Biochemist: What surface does the binder cover on this target, a bacterial addiction module toxin of the HicA family?

Target: MGQGFYRQIVEALKAAGCEYRRQGKGDHEIWYSPITSRTFTVDKGTLSRHTANAVMKQAGVDIHF

Starting binder: MKKKKKKSGASITPEEAAEILKTMEKTNQILIDFMAEEMAAAPAAGASPEEIAARRRRIEETYAQRQAENEELYQELAKD

Folding the sequences together gives this model.
Amino acid sequence: MGQGFYRQIVEALKAAGCEYRRQGKGDHEIWYSPITSRTFTVDKGTLSRHTANAVMKQAGVDIHF
Amino acid sequence: MKKKKKKSGASITPEEAAEILKTMEKTNQILIDFMAEEMAAAPAAGASPEEIAARRRRIEETYAQRQAENEELYQELAKD
């Protein structure tokens, strides 16, 4: 199911000032965080809270699913 | 109605842990492949040799950083 944590991740990323950069391979998107100065990947099909939490950490967003 | 409900989200089977790590490895590899594709296109876009070297270094740094982060994730999943 492609609606697990994606919406929550995107809402959190946008609220923190992260930026969508472009489409990656498959259902992956390339994002940037000004907090960590890091480029990272978001999978639209994220189903695990542990994966979602790892993405938040890469972005430097203090949210825990 | 269920008779018993799991109370903790920290209940991770070995299969779930392996799938989480595999997913993160795939996500990291997609990022690295994307960066490599951009570097390969950079000469045609007018990038100098210095810009190309900087992109290569950034790819190497990113890969090392993501490997270290996956090791941390593995240790977190093993704590239960």
């Amino acid at each position: 199911m492609g609606q697990g944590f994606y919406r929550q991740i995107v809402e959190a990323l946008k609220a923190a000032g992260c930026e969508y950069r472009r489409q990656g391979k498959g259902d992956h998107e390339i994002w940037y965080s000004p907090i960590t100065s890091r480029t990272f990947t978001v999978d639209k099909g994220t189903l695990s809270r542990h994966t979602a939490n790892a993405v938040m950490k890469q972005a430097g967003v203090d949210i825990h699913f | 109605m269920k008779k018993k409900k799991k109370k903790s989200g920290a209940s991770i089977t070995p299969e779930e842990a392996a799938e989480i790590l595999k997913t993160m490895e795939k996500t990291n590899q997609i990022l690295i492949d994307f960066m490599a594709e951009e570097m390969a296109a950079a000469p045609a876009a007018g990038a100098s040799p210095e810009e190309i070297a900087a992109r290569r270094r950034r790819i190497e740094e990113t890969y090392a950083q993501r490997q270290a982060e996956n090791e941390e994730l593995y240790q977190e999943l093993a704590k239960d």

Structural biologist: It covers a strand face, including target R22, H28, I30 and R38 to T41, and a neighboring helix bearing H50, T51 and A54. The binder's first helix supplies most contacts, helped by its second. All structures and binding effects here are computed, not measured.

Biochemist: What do M24F and I30M do to the binder?

Structural biologist: They are predicted to weaken binding. In the first helix, M24 rests against target T51 and A54, and binder I30 against target H28. The mutant has no reliable placement, so neither change can be singled out.

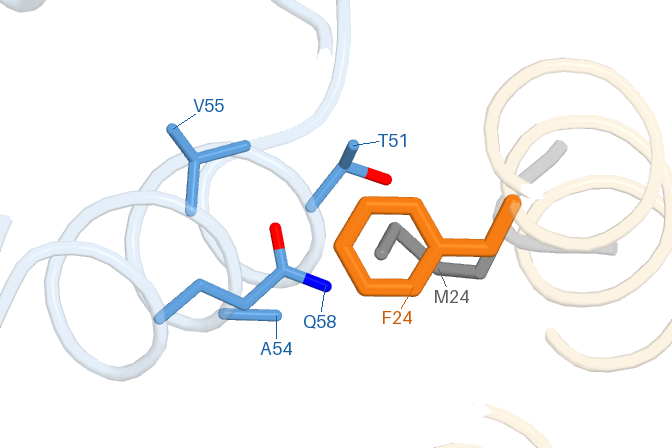
M24F near target T51, A54, V55 and Q58, with the old side chain gray, the new orange and target residues blue. In every panel, a dashed line is a polar contact in that particular model; the text follows the consensus of the predictions, so the two can differ.

Biochemist: And L31K with F34E?

Structural biologist: Predicted affinity falls. L31 lies on target T39 and F40, and F34 on target R22 and I30. Charges may suit these packing sites poorly, but the mutant's position is uncertain.

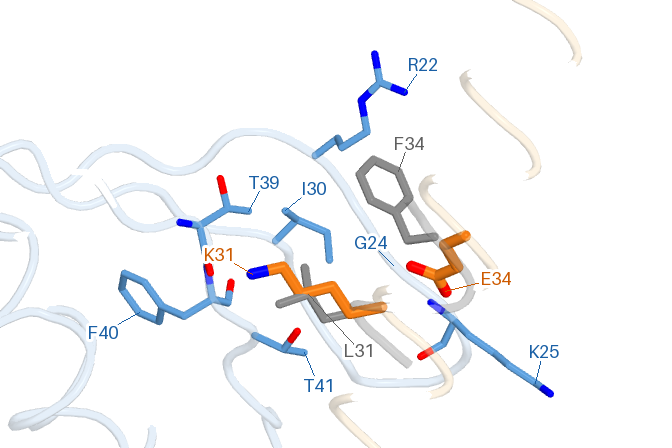
L31K and F34E, overlaid on the earlier pose, near target R22, I30, T39 and F40.

Biochemist: How about K2N and I20V?

Structural biologist: The calculation favors them, making this the running best. Loop position 2 has no lasting contact either way. The smaller valine still meets target H50, and binder T27 gains a backbone hydrogen bond with target T41, perhaps through slight reseating.

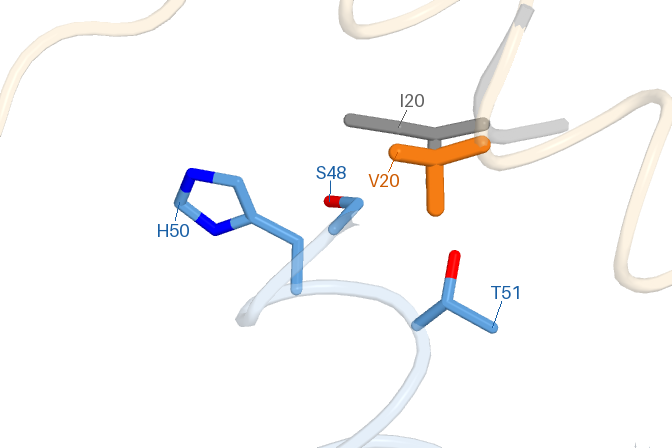
I20V beside target S48, H50 and T51.

Biochemist: Building on that, L31F and Q65F?

Structural biologist: They are predicted to destabilize the complex greatly. L31 sits against target T39, while Q65, in the second helix, grazes target R38. The rings may be too bulky, though no dependable pose shows it.

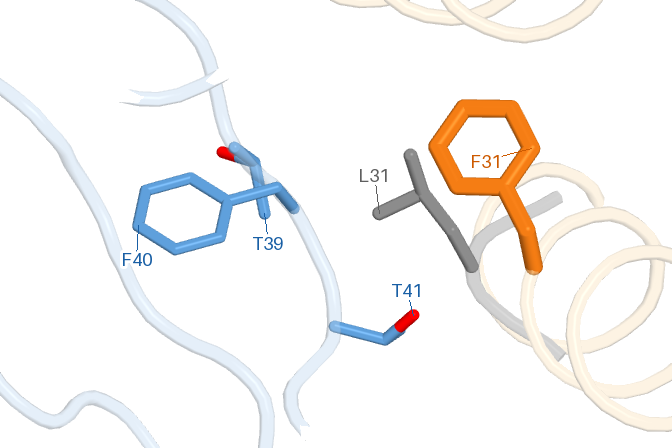
L31F near target T39, F40 and T41.

Biochemist: What about T23N with I30L?

Structural biologist: The calculation disfavors them. T23 skims target D43 and T51, and binder I30 leans on target H28 and T41. The mutant cannot be placed confidently, leaving the cause open.

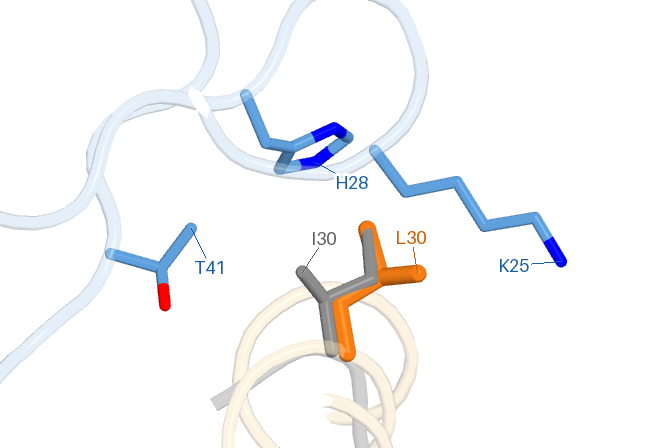
I30L near target K25, H28 and T41.

Biochemist: M24N, L31E and E69V together?

Structural biologist: Predicted affinity falls sharply, and the pose becomes uncertain. E69 only brushes target Q58, but M24 and L31 pack against target A54 and T39. Making both polar plausibly sacrifices hydrophobic contact.

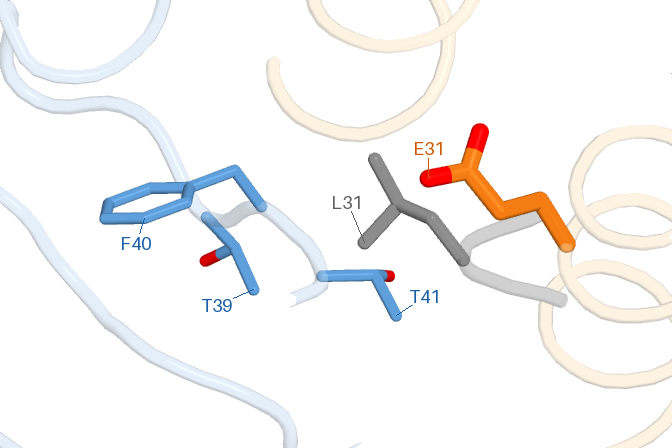
L31E, overlaid on the earlier pose, near target T39, F40 and T41.

Biochemist: What happens with I12H and R66Y?

Structural biologist: Binding is predicted to weaken. Loop position 12 trades packing on target H50 for a hydrogen bond. Position 66 loses its hydrogen bond to the target's T39 backbone, leaving glancing contacts. A new salt bridge from binder E38 to target R22 apparently cannot compensate.

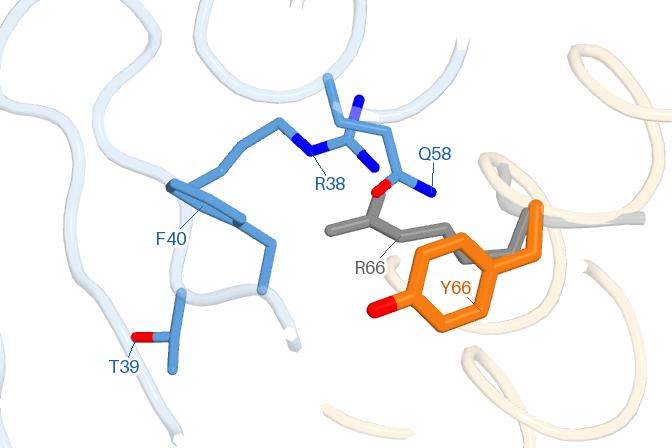
R66Y beside target R38, T39, F40 and Q58.

Biochemist: And G9W with Q65Y?

Structural biologist: These are disfavored by the calculation. Loop residue G9 and Q65 only graze target R49 and R38, respectively. With no trustworthy pose for the aromatics, the contacts offer no explanation.

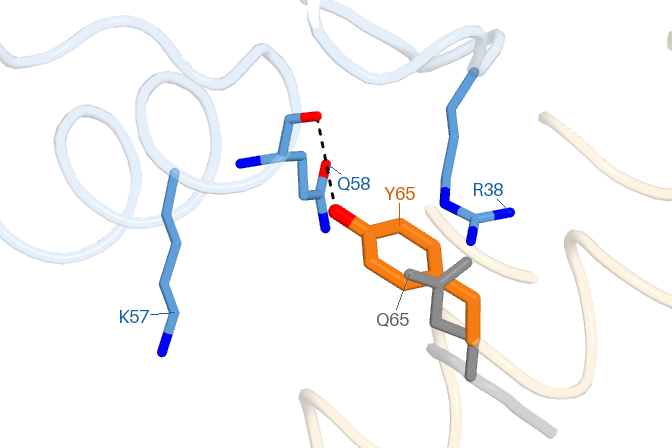
Q65Y near target R38, K57 and Q58.

Biochemist: I12P and F34G?

Structural biologist: Predicted affinity is essentially unchanged, so neither is kept. Proline preserves packing on target H50. Glycine gives up the ring's packing on target R22 and I30, but binder E38 gains a salt bridge to R22, possibly offsetting that.

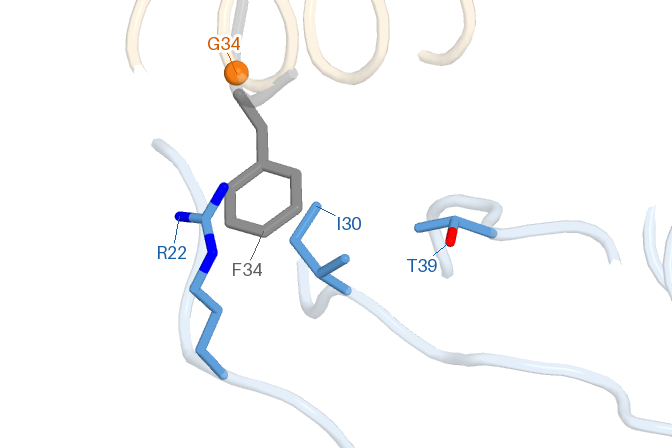
F34G beside target R22, I30 and T39.

Biochemist: What does T27N do alone?

Structural biologist: It is predicted to stabilize the complex and is carried forward. Asparagine retains threonine's packing and backbone hydrogen bond with target T41, and its longer amide side chain adds a hydrogen bond to target H28. Binder M24 also reaches target V55. Both additions probably help.

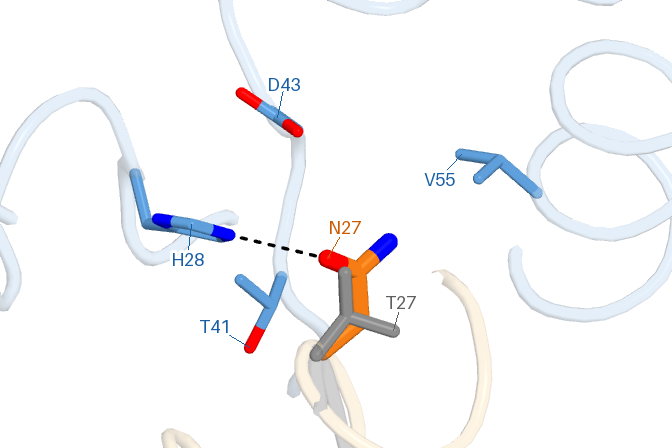
T27N among target H28, T41, D43 and V55.

Biochemist: Then K5L with N27D?

Structural biologist: Predicted binding weakens greatly. Loop position 5 goes from no lasting contact to brushing target H64. Aspartate still bonds to target H28 but loses T41, while binder M24 and N28 lose target V55 and Q58. Repulsion from nearby target D43 could contribute, though the change isn't isolated.

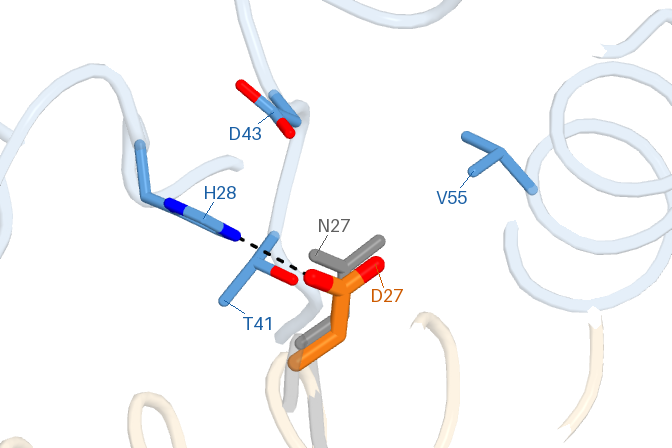
N27D among target H28, T41, D43 and V55.

Biochemist: How do M24E and L77I fare?

Structural biologist: Predicted affinity falls. Glutamate swaps methionine's packing on target A54 and V55 for a hydrogen bond to T51. In the second helix, isoleucine hardly reaches target H50, where leucine packs. Binder N27 also loses target T41, and gains elsewhere seem insufficient.

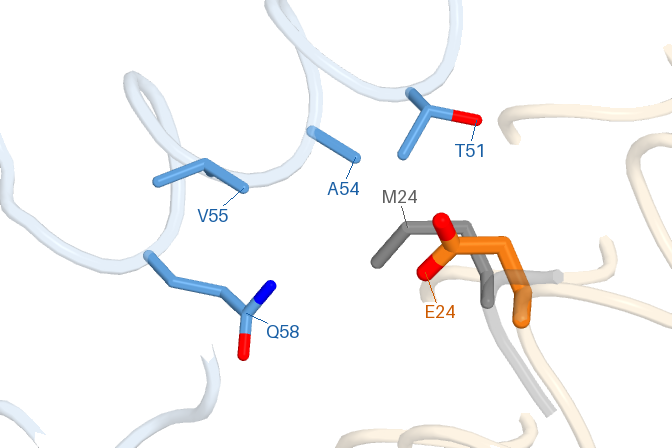
M24E beside target T51, A54, V55 and Q58.

Biochemist: L31H, R66P and L77Q?

Structural biologist: The calculation strongly disfavors them and finds no convincing pose. They replace leucines packed on target T39 and H50, and an arginine bonded to the T39 backbone. Proline may also disrupt the second helix.

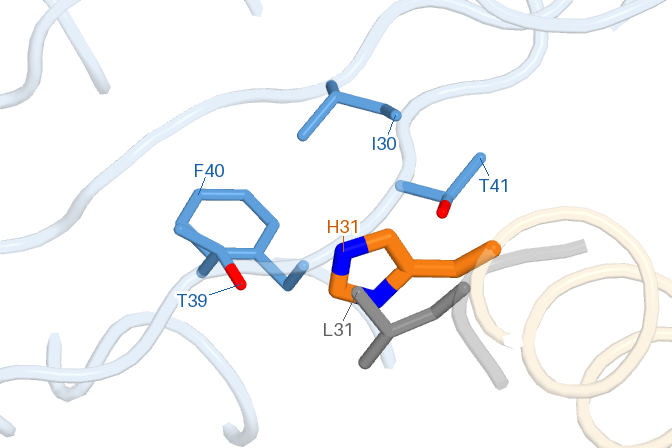
L31H near target I30, T39, F40 and T41.

Biochemist: What about R66D with A78L?

Structural biologist: Predicted affinity rises, and both join the running best. R66 bonds to the target's T39 backbone but holds a positive charge near target R38. Aspartate makes a salt bridge with R38 instead. That is the likelier cause, since position 78 has no persistent target contact either way.

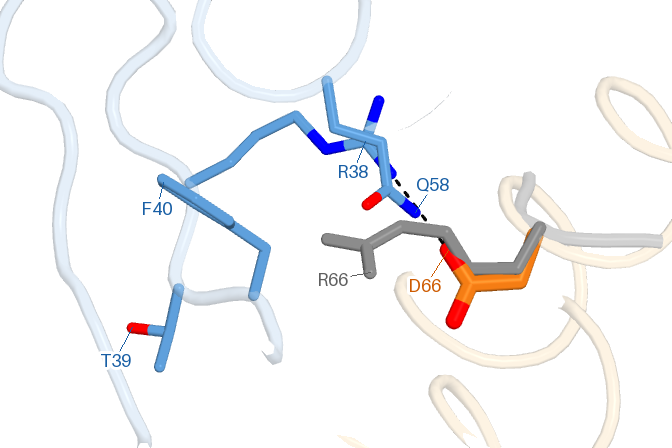
R66D beside target R38, T39, F40 and Q58.

Biochemist: And L77Y by itself?

Structural biologist: It is predicted to destabilize the complex. Leucine packs against target H50, whereas tyrosine scarcely touches it, suggesting that shape matters more than size. Binder M24 gains contact with target Q58, evidently not enough.

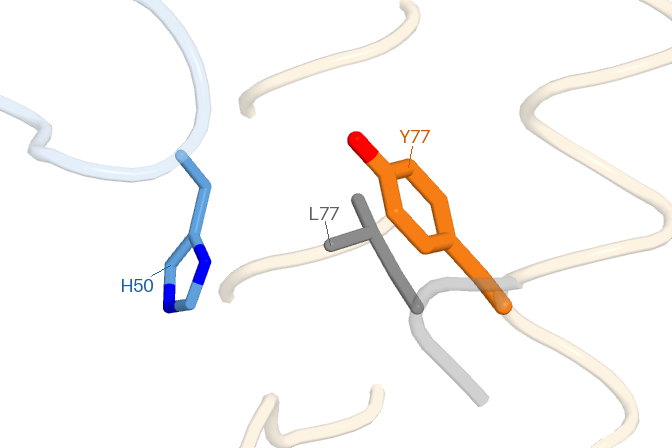
L77Y beside target H50.

Biochemist: T23D, F34Y and Q65R?

Structural biologist: They are predicted to strengthen binding, and all are kept. Aspartate turns a glancing contact with target T51 into packing and a hydrogen bond. Tyrosine preserves packing on target R22 and I30, and arginine still lies against target R38, despite their like charges. Binder K26 and I30 gain packing too, so no single change earns the credit.

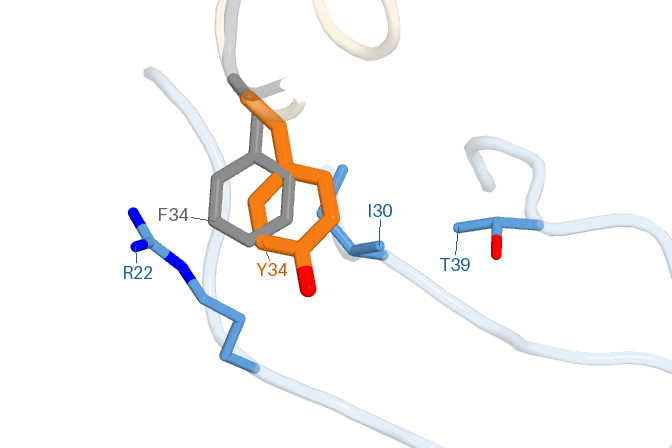
F34Y beside target R22, I30 and T39.

Biochemist: What does M24L do?

Structural biologist: The calculation disfavors it. Leucine keeps target A54 but exchanges V55 for T51. Binder N28 loses its hydrogen bond to target Q58, and binder L73 leaves A54. Methionine's long, flexible chain may seat the helices better.

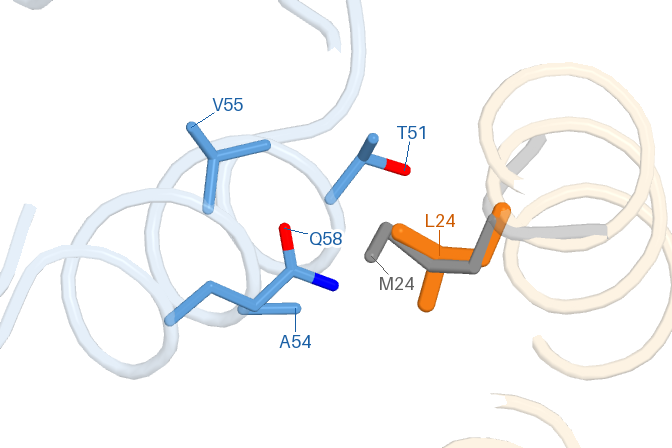
M24L beside target T51, A54, V55 and Q58.

Biochemist: K7P with N27H?

Structural biologist: Predicted binding stays about level, and the running best stands. Loop position 7 stays free of steady contacts. Histidine keeps target T41, adds a hydrogen bond to its backbone and packs on D43, but drops the bond to H28. With binder N28 and L73 also losing contacts, the effects may cancel.

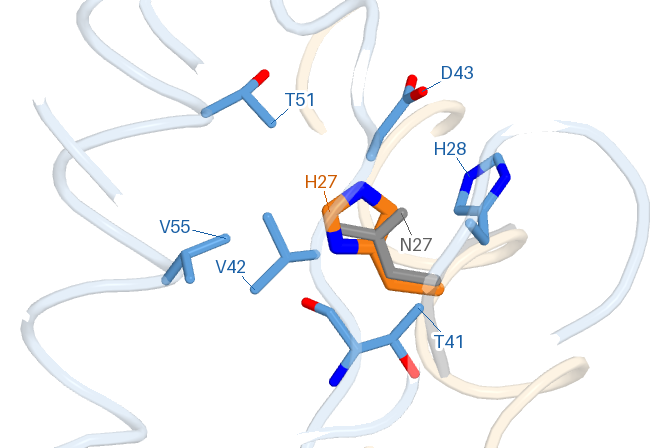
N27H among target H28, T41 and D43.

Biochemist: And E15R with I30A?

Structural biologist: Predicted affinity rises, so both are retained. Position 15 has no stable target contact before or after. Alanine keeps target H28 but gives up K25 and T41, while binder N27 shifts its packing from T41 to H28. These contacts don't clearly explain the gain.

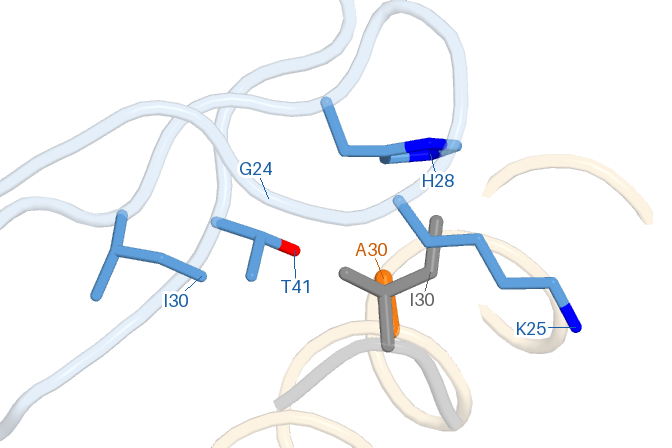
I30A beside target K25, H28 and T41.

Biochemist: Which design is best overall?

Structural biologist: That one, carrying K2N, E15R, I20V, T23D, T27N, I30A, F34Y, Q65R, R66D and A78L. The calculation strongly favors it over the start, and its predicted interface is confident.

Final binder: MNKKKKKSGASITPREAAEVLKDMEKNNQALIDYMAEEMAAAPAAGASPEEIAARRRRIEETYARDQAENEELYQELLKD

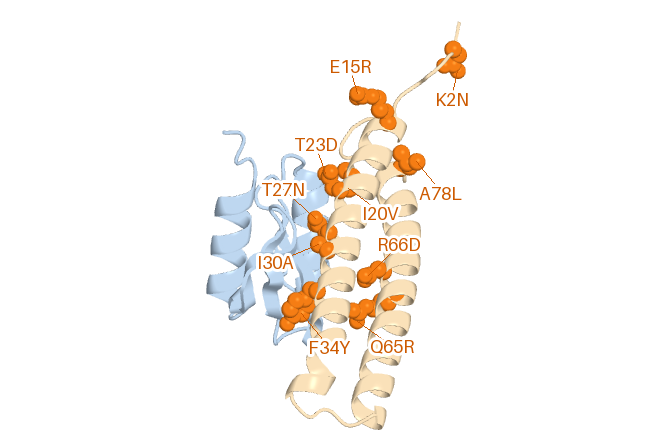
The final complex, with the target pale blue, the binder pale orange and side chains differing from the start as orange spheres.

Biochemist: So what does this target want from a binder?

Structural biologist: The predictions favor nonpolar packing on the target helix: binder I12, V20 and L77 around H50, and binder M24 and L73 on A54. On the strands, they favor binder L31 against target T39 and F40, and accommodate a small alanine at binder 30. An aromatic at binder 34 covers target R22 and I30, though it may be dispensable.

The favored design adds hydrogen bonds from binder D23 to target T51, binder N27 to target H28 and T41, and binder N28 to target Q58. Acidic side chains meet the target's positive charges: binder D33 with K25, E37 with R22, and D66 and E69 with R38.

The predictions argue against replacing M24 or L77, where even M24L and L77Y alone are disfavored. Replacing L31 or putting aspartate at 27 also looks costly, although that evidence comes only from mutants with several changes.